# Editing an antibody against a DUF2007 protein

The target is a DUF2007 domain-containing protein from Alphaproteobacteria, and the sequence used here may be just one domain of it.

Target sequence: MIAIIKTNNPVTMSFARSVLQDSDIGFFMADVNASILEGSVGAILIRLMIIDEDEADARKALIAAGLEKELEPPSK

The binder is an antibody Fv, made of the variable domains of a heavy chain (HC) and a light chain (LC).

Starting design: VH: EVQLVESGGGLVKPGGSLKLSCAASGFPFEYRSMSWVRQTPEKRLEWVAMIRWYGGDKYYPDSVKGRFTISRDNAKNTLYLQMSSLRSEDTAMYYCARHGFLPKFNYWGQGTLVTVSA VL: DIQMTQSPASQSASLGESVTITCLASQTINNKLAWYQQKPGKSPQLLIYAASTLADGVPSRFSGSGSGTKFSFKISSLQAEDFVSYYCQQDYSYPWTFGGGTKLEIK

This is the structural model for those sequences.
Amino acid sequence: MIAIIKTNNPVTMSFARSVLQDSDIGFFMADVNASILEGSVGAILIRLMIIDEDEADARKALIAAGLEKELEPPSK
Amino acid sequence: EVQLVESGGGLVKPGGSLKLSCAASGFPFEYRSMSWVRQTPEKRLEWVAMIRWYGGDKYYPDSVKGRFTISRDNAKNTLYLQMSSLRSEDTAMYYCARHGFLPKFNYWGQGTLVTVSA
Amino acid sequence: DIQMTQSPASQSASLGESVTITCLASQTINNKLAWYQQKPGKSPQLLIYAASTLADGVPSRFSGSGSGTKFSFKISSLQAEDFVSYYCQQDYSYPWTFGGGTKLEIK
Repeated sequence: MIAIIKTNNPVTMSFARSVLQDSDIGFFMADVNASILEGSVGAILIRLMIIDEDEADARKALIAAGLEKELEPPSK
Repeated sequence: EVQLVESGGGLVKPGGSLKLSCAASGFPFEYRSMSWVRQTPEKRLEWVAMIRWYGGDKYYPDSVKGRFTISRDNAKNTLYLQMSSLRSEDTAMYYCARHGFLPKFNYWGQGTLVTVSA
Repeated sequence: DIQMTQSPASQSASLGESVTITCLASQTINNKLAWYQQKPGKSPQLLIYAASTLADGVPSRFSGSGSGTKFSFKISSLQAEDFVSYYCQQDYSYPWTFGGGTKLEIK
């Protein structure tokens, strides 16, 4: 599993989820280090997780939808 | 290695019921949408059911809606098709298919034969 | 429902020739078209998706083109193993539908 997007923007997350769902790419959401940064404002990011083998297709779909600037760096 | 193995086919009388199974291995099953596709004796291909990854939405064409139910057990890596009120036109080879990028079928099982005959 | 009209239903050709198979959609499906190959006694196998993109491991003699309502599938330099059946399928809207198939026979 890899994180394709990390964000605290609910609009970005909702849109990215809809793009992945329309492309039939399985995902789930995970918090990033919220317990380590207790009391820290803006340190809580939600991770949009996909399986490793979907990375190329997920990036293609998210770029086509205009979310290129939101993407995490390629894992390779 | 991706493997899909269907079972549960057989001979059944019209109006009868049958439950098909598809054992999946070699991939993260719970993160893949799955379908059943059938091929009639006339060699026509017809999509008959899909279930989204994890246990999401289910979709059916009108020809089987209300008679067929697709389901999945992610703990057992198994896809199911419960068929009821079977008709002679349901006679077909039933394939389990895994979706790839976009809803297209990039892996297929070998099929299980269902014959509906008086 | 979107009807897929595939032609021809059967086609004869010789080794090394080229053939073209056509699918017509009853309404626009943009580029949401796949092509499958089916050998006798086997399940279908994906060859082409998004009208023109080859699936992994598919030989370059296979190609696809088209958008909207008219789509073509071409096999160049026919090999003996290519004389089997082919199907198109739209994945634009539910219910997903297949063409009627084309059986390719050796002359």

The site on the target centers on a loop, D24 to F27, that leads from a helix carrying R17, Q21, D22 and S23 into a strand at F28. Nearby lie the loop residues M1 and I51 and a helical stretch bearing E53, D54 and D57.

Antibody residues are marked HC or LC and numbered sequentially along each chain, without a standard antibody scheme. Each variant is compared with the parent, meaning the best design so far. All structures and outcomes here are computed, and none has been confirmed by experiment.

## 1. HC R32→K

What happens when HC R32, in CDR-H1, becomes lysine? Predicted binding is essentially unchanged. The arginine rests against target I51 and forms salt bridges with target E53 and D54. Lysine keeps the I51 contact and the bridge to D54 but loses E53. A long, positively charged side chain seems able to do the job without reaching both acids. The starting design remains the parent.

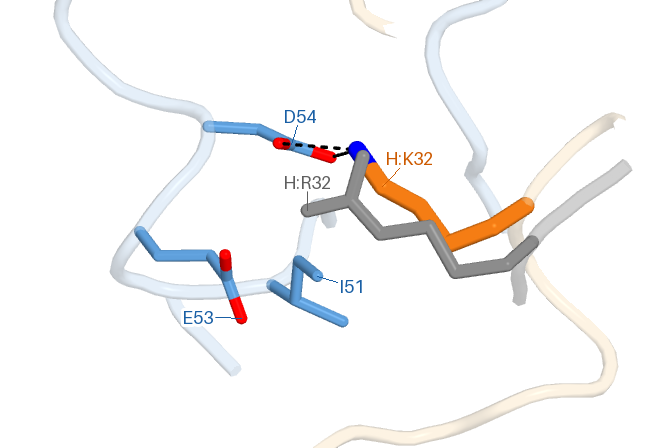
HC R32→K beside target I51, E53 and D54, with the old side chain in gray, the new one in orange and the target's residues in blue. Dashes in these pictures mark polar contacts in a single prediction; some don't hold up in repeat predictions, and the text doesn't count them.

## 2. HC R32→N

How does asparagine fare at the same position? HC R32→N is predicted to weaken binding. The variant has no reliable modelled pose, so its contacts cannot be read. Asparagine is short and neutral, and it probably lacks both the reach toward target I51 and the attraction to target E53 and D54. The edit is dropped.

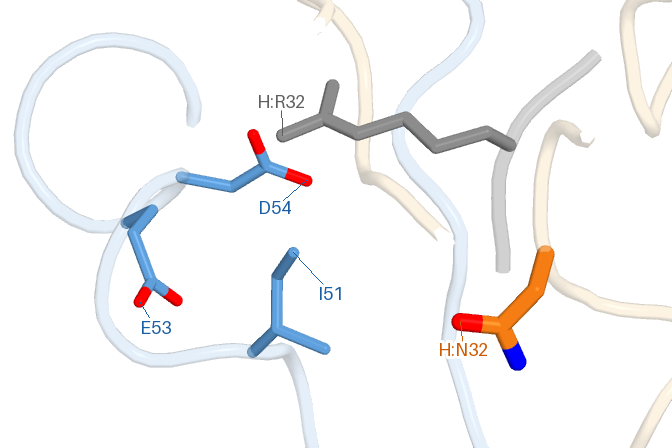
HC R32→N with target I51, E53 and D54.

## 3. HC F101→K

What does lysine do in place of HC F101, in CDR-H3? The predicted effect is neutral. Phenylalanine lies against target S23, I25 and D57, whereas lysine touches only D57, without a salt bridge. Elsewhere, HC Y54 meets target F27 and HC L102 meets target D24, while HC H99 loses its hydrogen bond to D24. These gains and losses may cancel, and the aromatic ring appears dispensable. The parent stays as it is.

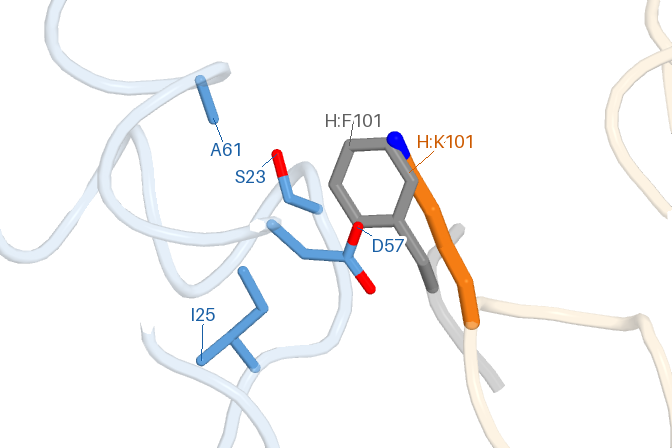
HC F101→K with target S23, I25, D57 and A61.

## 4. HC P28→Y

What follows when HC P28, in CDR-H1, is replaced by tyrosine? Predicted binding stays about the same. Proline sits against target I51, and so does tyrosine. The larger ring finds no new partner, which suggests that there is room here but little to gain by filling it. Proline is kept.

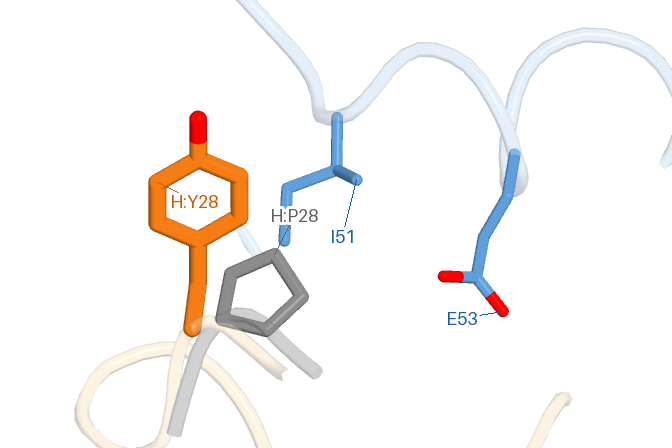
HC P28→Y with target I51 and E53.

## 5. HC Y31→S

How does the design respond to serine at HC Y31, also in CDR-H1? Predicted binding is reduced. In the parent, tyrosine covers target M1, G26 and F28, a largely nonpolar patch. The serine variant cannot be placed on the target with confidence. A likely reason is that a small, polar side chain leaves this patch uncovered. Tyrosine stays in the parent.

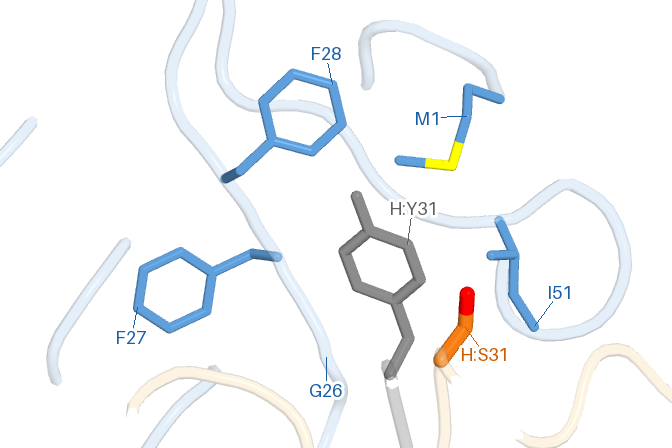
HC Y31→S with target M1, G26, F27, F28 and I51.

## 6. HC F101→P

What does proline do at position 101 of CDR-H3? HC F101→P is predicted to strengthen binding. Like phenylalanine, proline contacts target I25 and D57, but it trades target S23 for D54. Its compact ring may fit more closely here, and its restricted backbone may help hold the loop in shape. Lysine, which is flexible and lost the I25 contact, offered neither advantage. This variant becomes the parent.

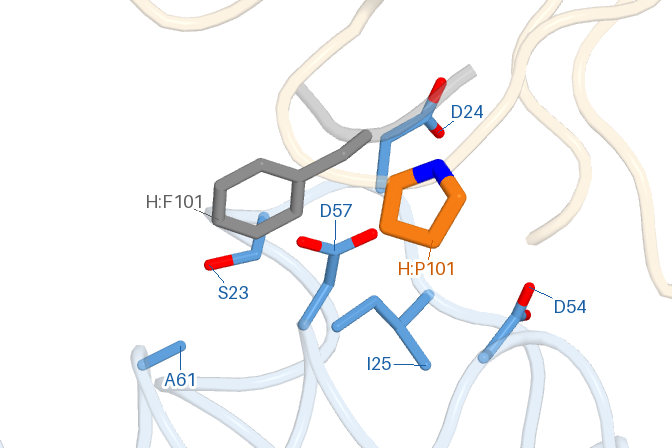
HC F101→P with target S23, D24, I25, D54, D57 and A61.

## 7. HC W53→L

What comes of exchanging HC W53, in CDR-H2, for leucine? Predicted binding is greatly reduced. Tryptophan lies along target I25, G26 and F27, and with leucine no dependable pose emerges. Glycine has no side chain, so G26 leaves backbone open to a broad, flat ring. Leucine is hydrophobic too, but is probably too small and the wrong shape to span this stretch. The edit is discarded.

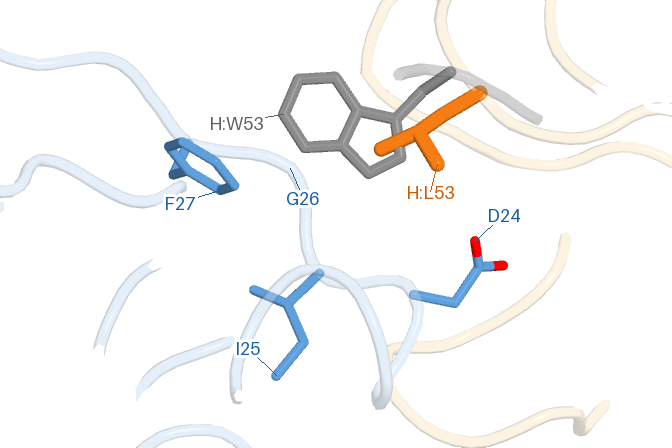
HC W53→L with target D24, I25, G26 and F27.

## 8. HC P28→V

How does valine compare with proline at position 28? For HC P28→V, the predicted effect is negative. Valine only grazes target I51, and HC R32 loses its own contact with that residue. Farther away, HC L102 loses its backbone-to-backbone hydrogen bond with target S23, although HC W53 gains contact with target D24. Valine branches close to the backbone, which may shift CDR-H1 and the fit of the other loops. The parent keeps proline.

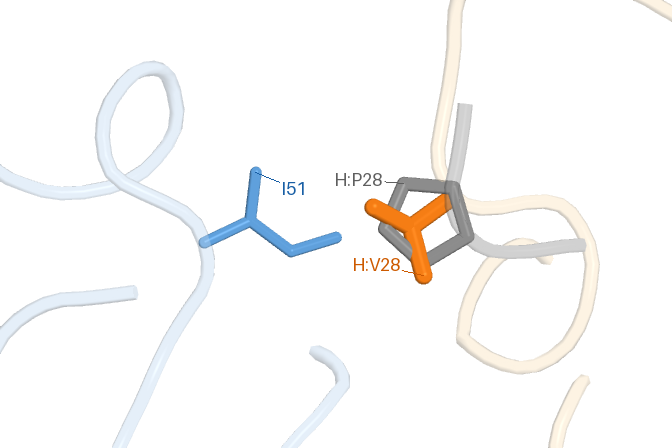
HC P28→V with target I51.

## 9. HC Y54→R

What happens when HC Y54, in CDR-H2, becomes arginine? There is no clear change in predicted binding. Tyrosine rests against target Q21, while arginine merely brushes target F27 and F28 and finds no acidic partner. HC Y31 picks up target I51, and HC W53 lets go of target I25. The position seems fairly tolerant, though the added charge brings no evident benefit. The edit is not carried forward.

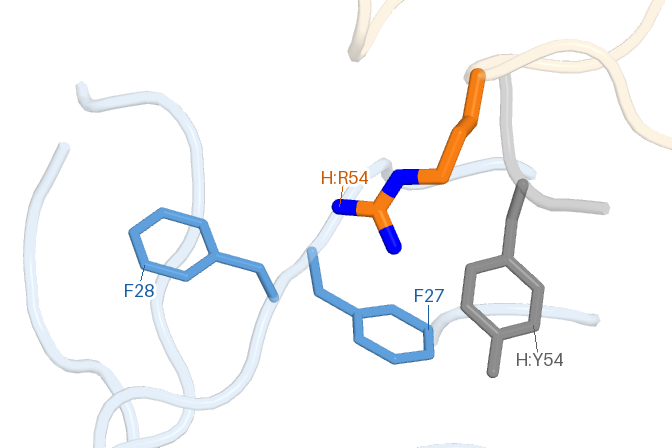
HC Y54→R with target F27 and F28, the old binder laid onto the new pose.

## 10. HC Y31→A

How does alanine fare at position 31? HC Y31→A is predicted to weaken binding. In this parent, tyrosine lies against target F27 and F28, and the alanine variant has no trustworthy pose. Alanine is nonpolar, yet it has the same outcome as serine, so the shared problem is probably lost bulk. The parent is retained.

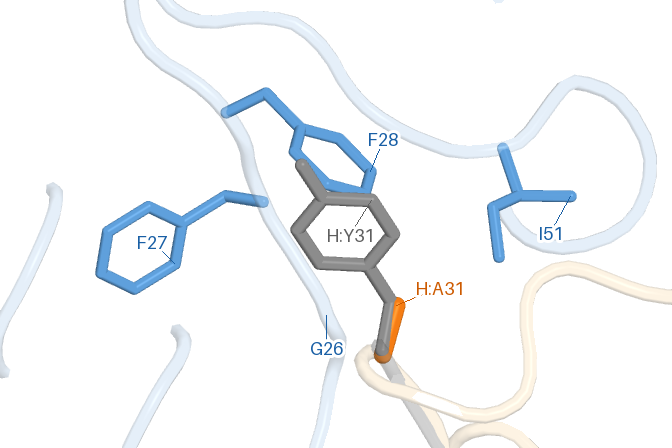
HC Y31→A with target G26, F27, F28 and I51.

## 11. HC P28→E

What does an acidic side chain do at position 28? With HC P28→E, predicted binding is about unchanged. Glutamate keeps the contact with target I51, presumably through its methylene groups, although HC R32 slips away from that residue. Proline, tyrosine and glutamate all stay against I51 and fare alike, while valine hardly reaches it. Keeping this contact may matter more than the chemistry that supplies it. The parent is unaltered.

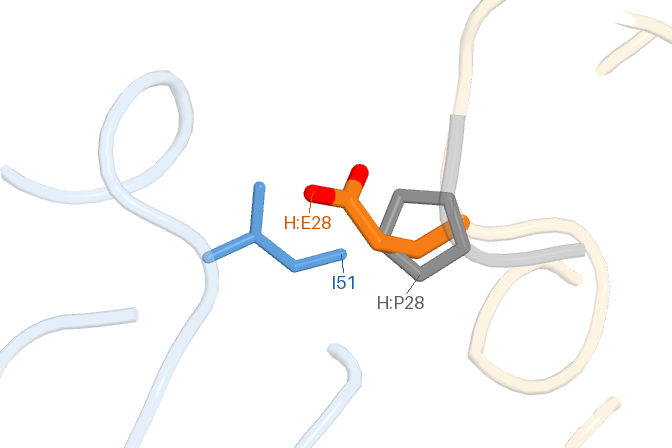
HC P28→E with target I51.

## 12. HC R32→Y

What follows from placing tyrosine at position 32? The predicted effect of HC R32→Y is strongly negative. The pose is too uncertain to show what replaces arginine's contacts with target I51, E53 and D54. Tyrosine has bulk but cannot form salt bridges, and its rigid ring may also crowd the site. Together with lysine and asparagine, it points to a need for positive charge. Arginine stays.

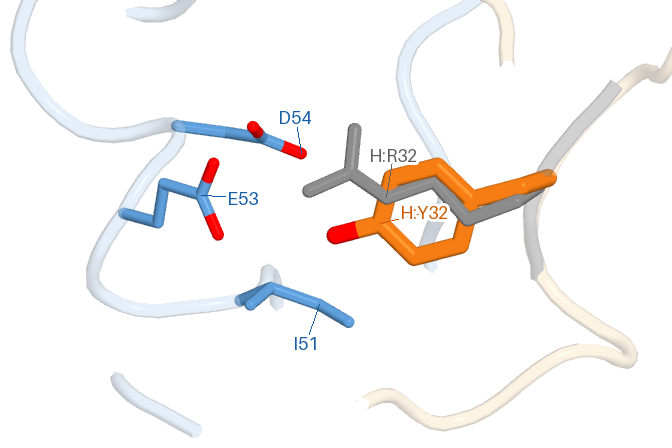
HC R32→Y with target I51, E53 and D54.

## 13. HC P103→F

How does the design respond when HC P103, in CDR-H3, becomes phenylalanine? Predicted binding is greatly improved. Proline makes only glancing contact with target S23 and D24, whereas phenylalanine settles against D24. HC H99 loses its hydrogen bond to D24, so that bond appears expendable.

The ring may fill space that proline left empty and shield the polar bonds around D24 from water. Removing proline may also let the loop relax. The contacts alone do not account for so large an effect. This variant becomes the parent, carrying HC F101→P + P103→F.

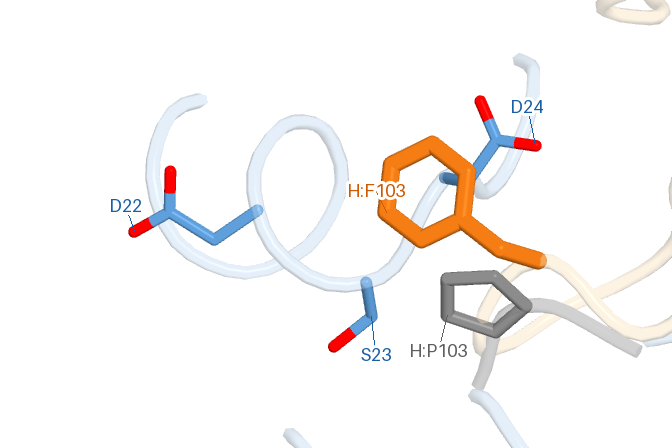
HC P103→F with target D22, S23 and D24.

## 14. LC Y49→K

What does lysine do in place of LC Y49, a framework residue? Predicted binding is reduced. Tyrosine both lies against target D57 and forms a hydrogen bond with it. Lysine makes a salt bridge to D57 instead, but HC K104 loses its own bridge to that residue. The two lysines seem to compete for one acid, so the design gives up tyrosine's contacts and merely moves a salt bridge. The edit is dropped.

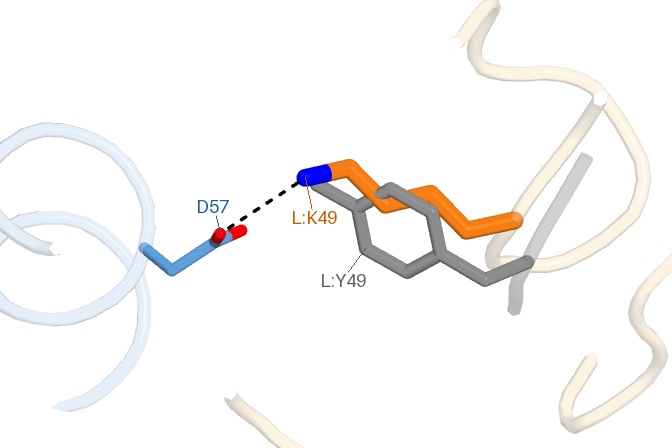
LC Y49→K with target D57.

## 15. HC Y31→L

How does leucine fare at position 31? HC Y31→L is predicted to strengthen binding. Tyrosine in this parent contacts target M1, F27 and F28. Leucine keeps M1 and F27 and exchanges F28 for I51, while HC Y54 loses contact with F27. Leucine has bulk that serine and alanine lack, and its branched shape may nestle among these hydrophobic residues better than a flat ring. The edit is kept.

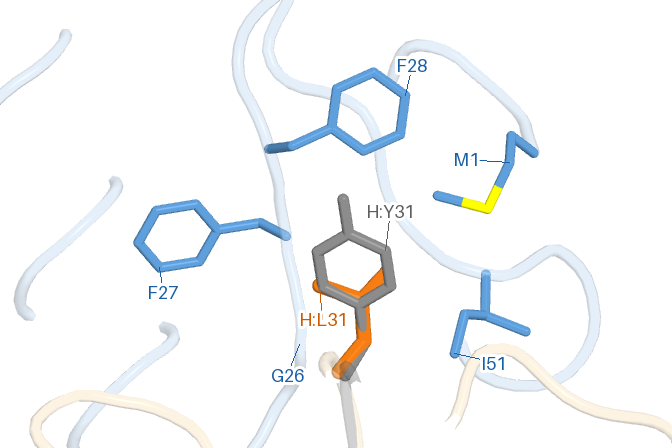
HC Y31→L with target M1, G26, F27, F28 and I51.

## The resulting design

The best design overall carries HC Y31→L + F101→P + P103→F. Its predicted binding is greatly improved over the starting design, and its interface is modelled with confidence.

Final design: VH: EVQLVESGGGLVKPGGSLKLSCAASGFPFELRSMSWVRQTPEKRLEWVAMIRWYGGDKYYPDSVKGRFTISRDNAKNTLYLQMSSLRSEDTAMYYCARHGPLFKFNYWGQGTLVTVSA VL: DIQMTQSPASQSASLGESVTITCLASQTINNKLAWYQQKPGKSPQLLIYAASTLADGVPSRFSGSGSGTKFSFKISSLQAEDFVSYYCQQDYSYPWTFGGGTKLEIK

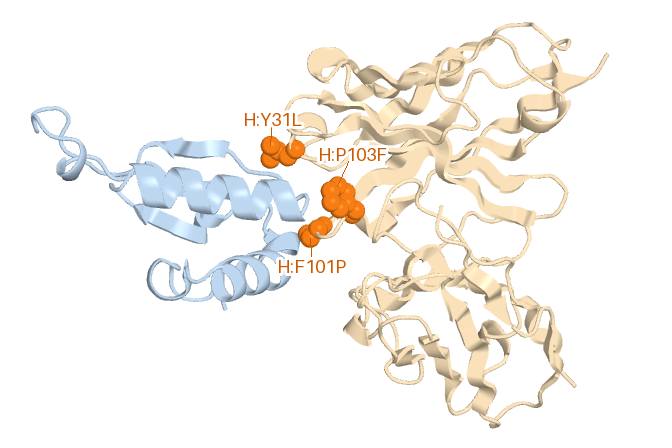
The whole final complex, with the target in pale blue, the binder in pale orange and the side chains that differ from the start as orange spheres.

## What this target wants from a binder

On the nonpolar part of the site, the predictions favor substantial side chains of a suitable shape: tryptophan at HC 53 along target I25 to F27, and leucine at HC 31 among target M1, F27 and I51. HC 28 accepts varied side chains that stay against I51. In CDR-H3, the favored choices are proline at HC 101, beside target I25, D54 and D57, and phenylalanine at HC 103, against target D24.

For the acidic part, the predictions favor arginine or lysine at HC 32, facing target E53 and D54, and tyrosine at LC 49, sharing target D57 with HC K104. The final model also pairs HC R98 with target E53, HC S33 and R52 with target D24, and the HC L102 backbone with that of target S23, though none of these antibody residues was edited.

The predictions argue against small residues at HC 31, neutral ones at HC 32, leucine at HC 53, valine at HC 28, and a lysine at LC 49 competing for an acid that already has a partner.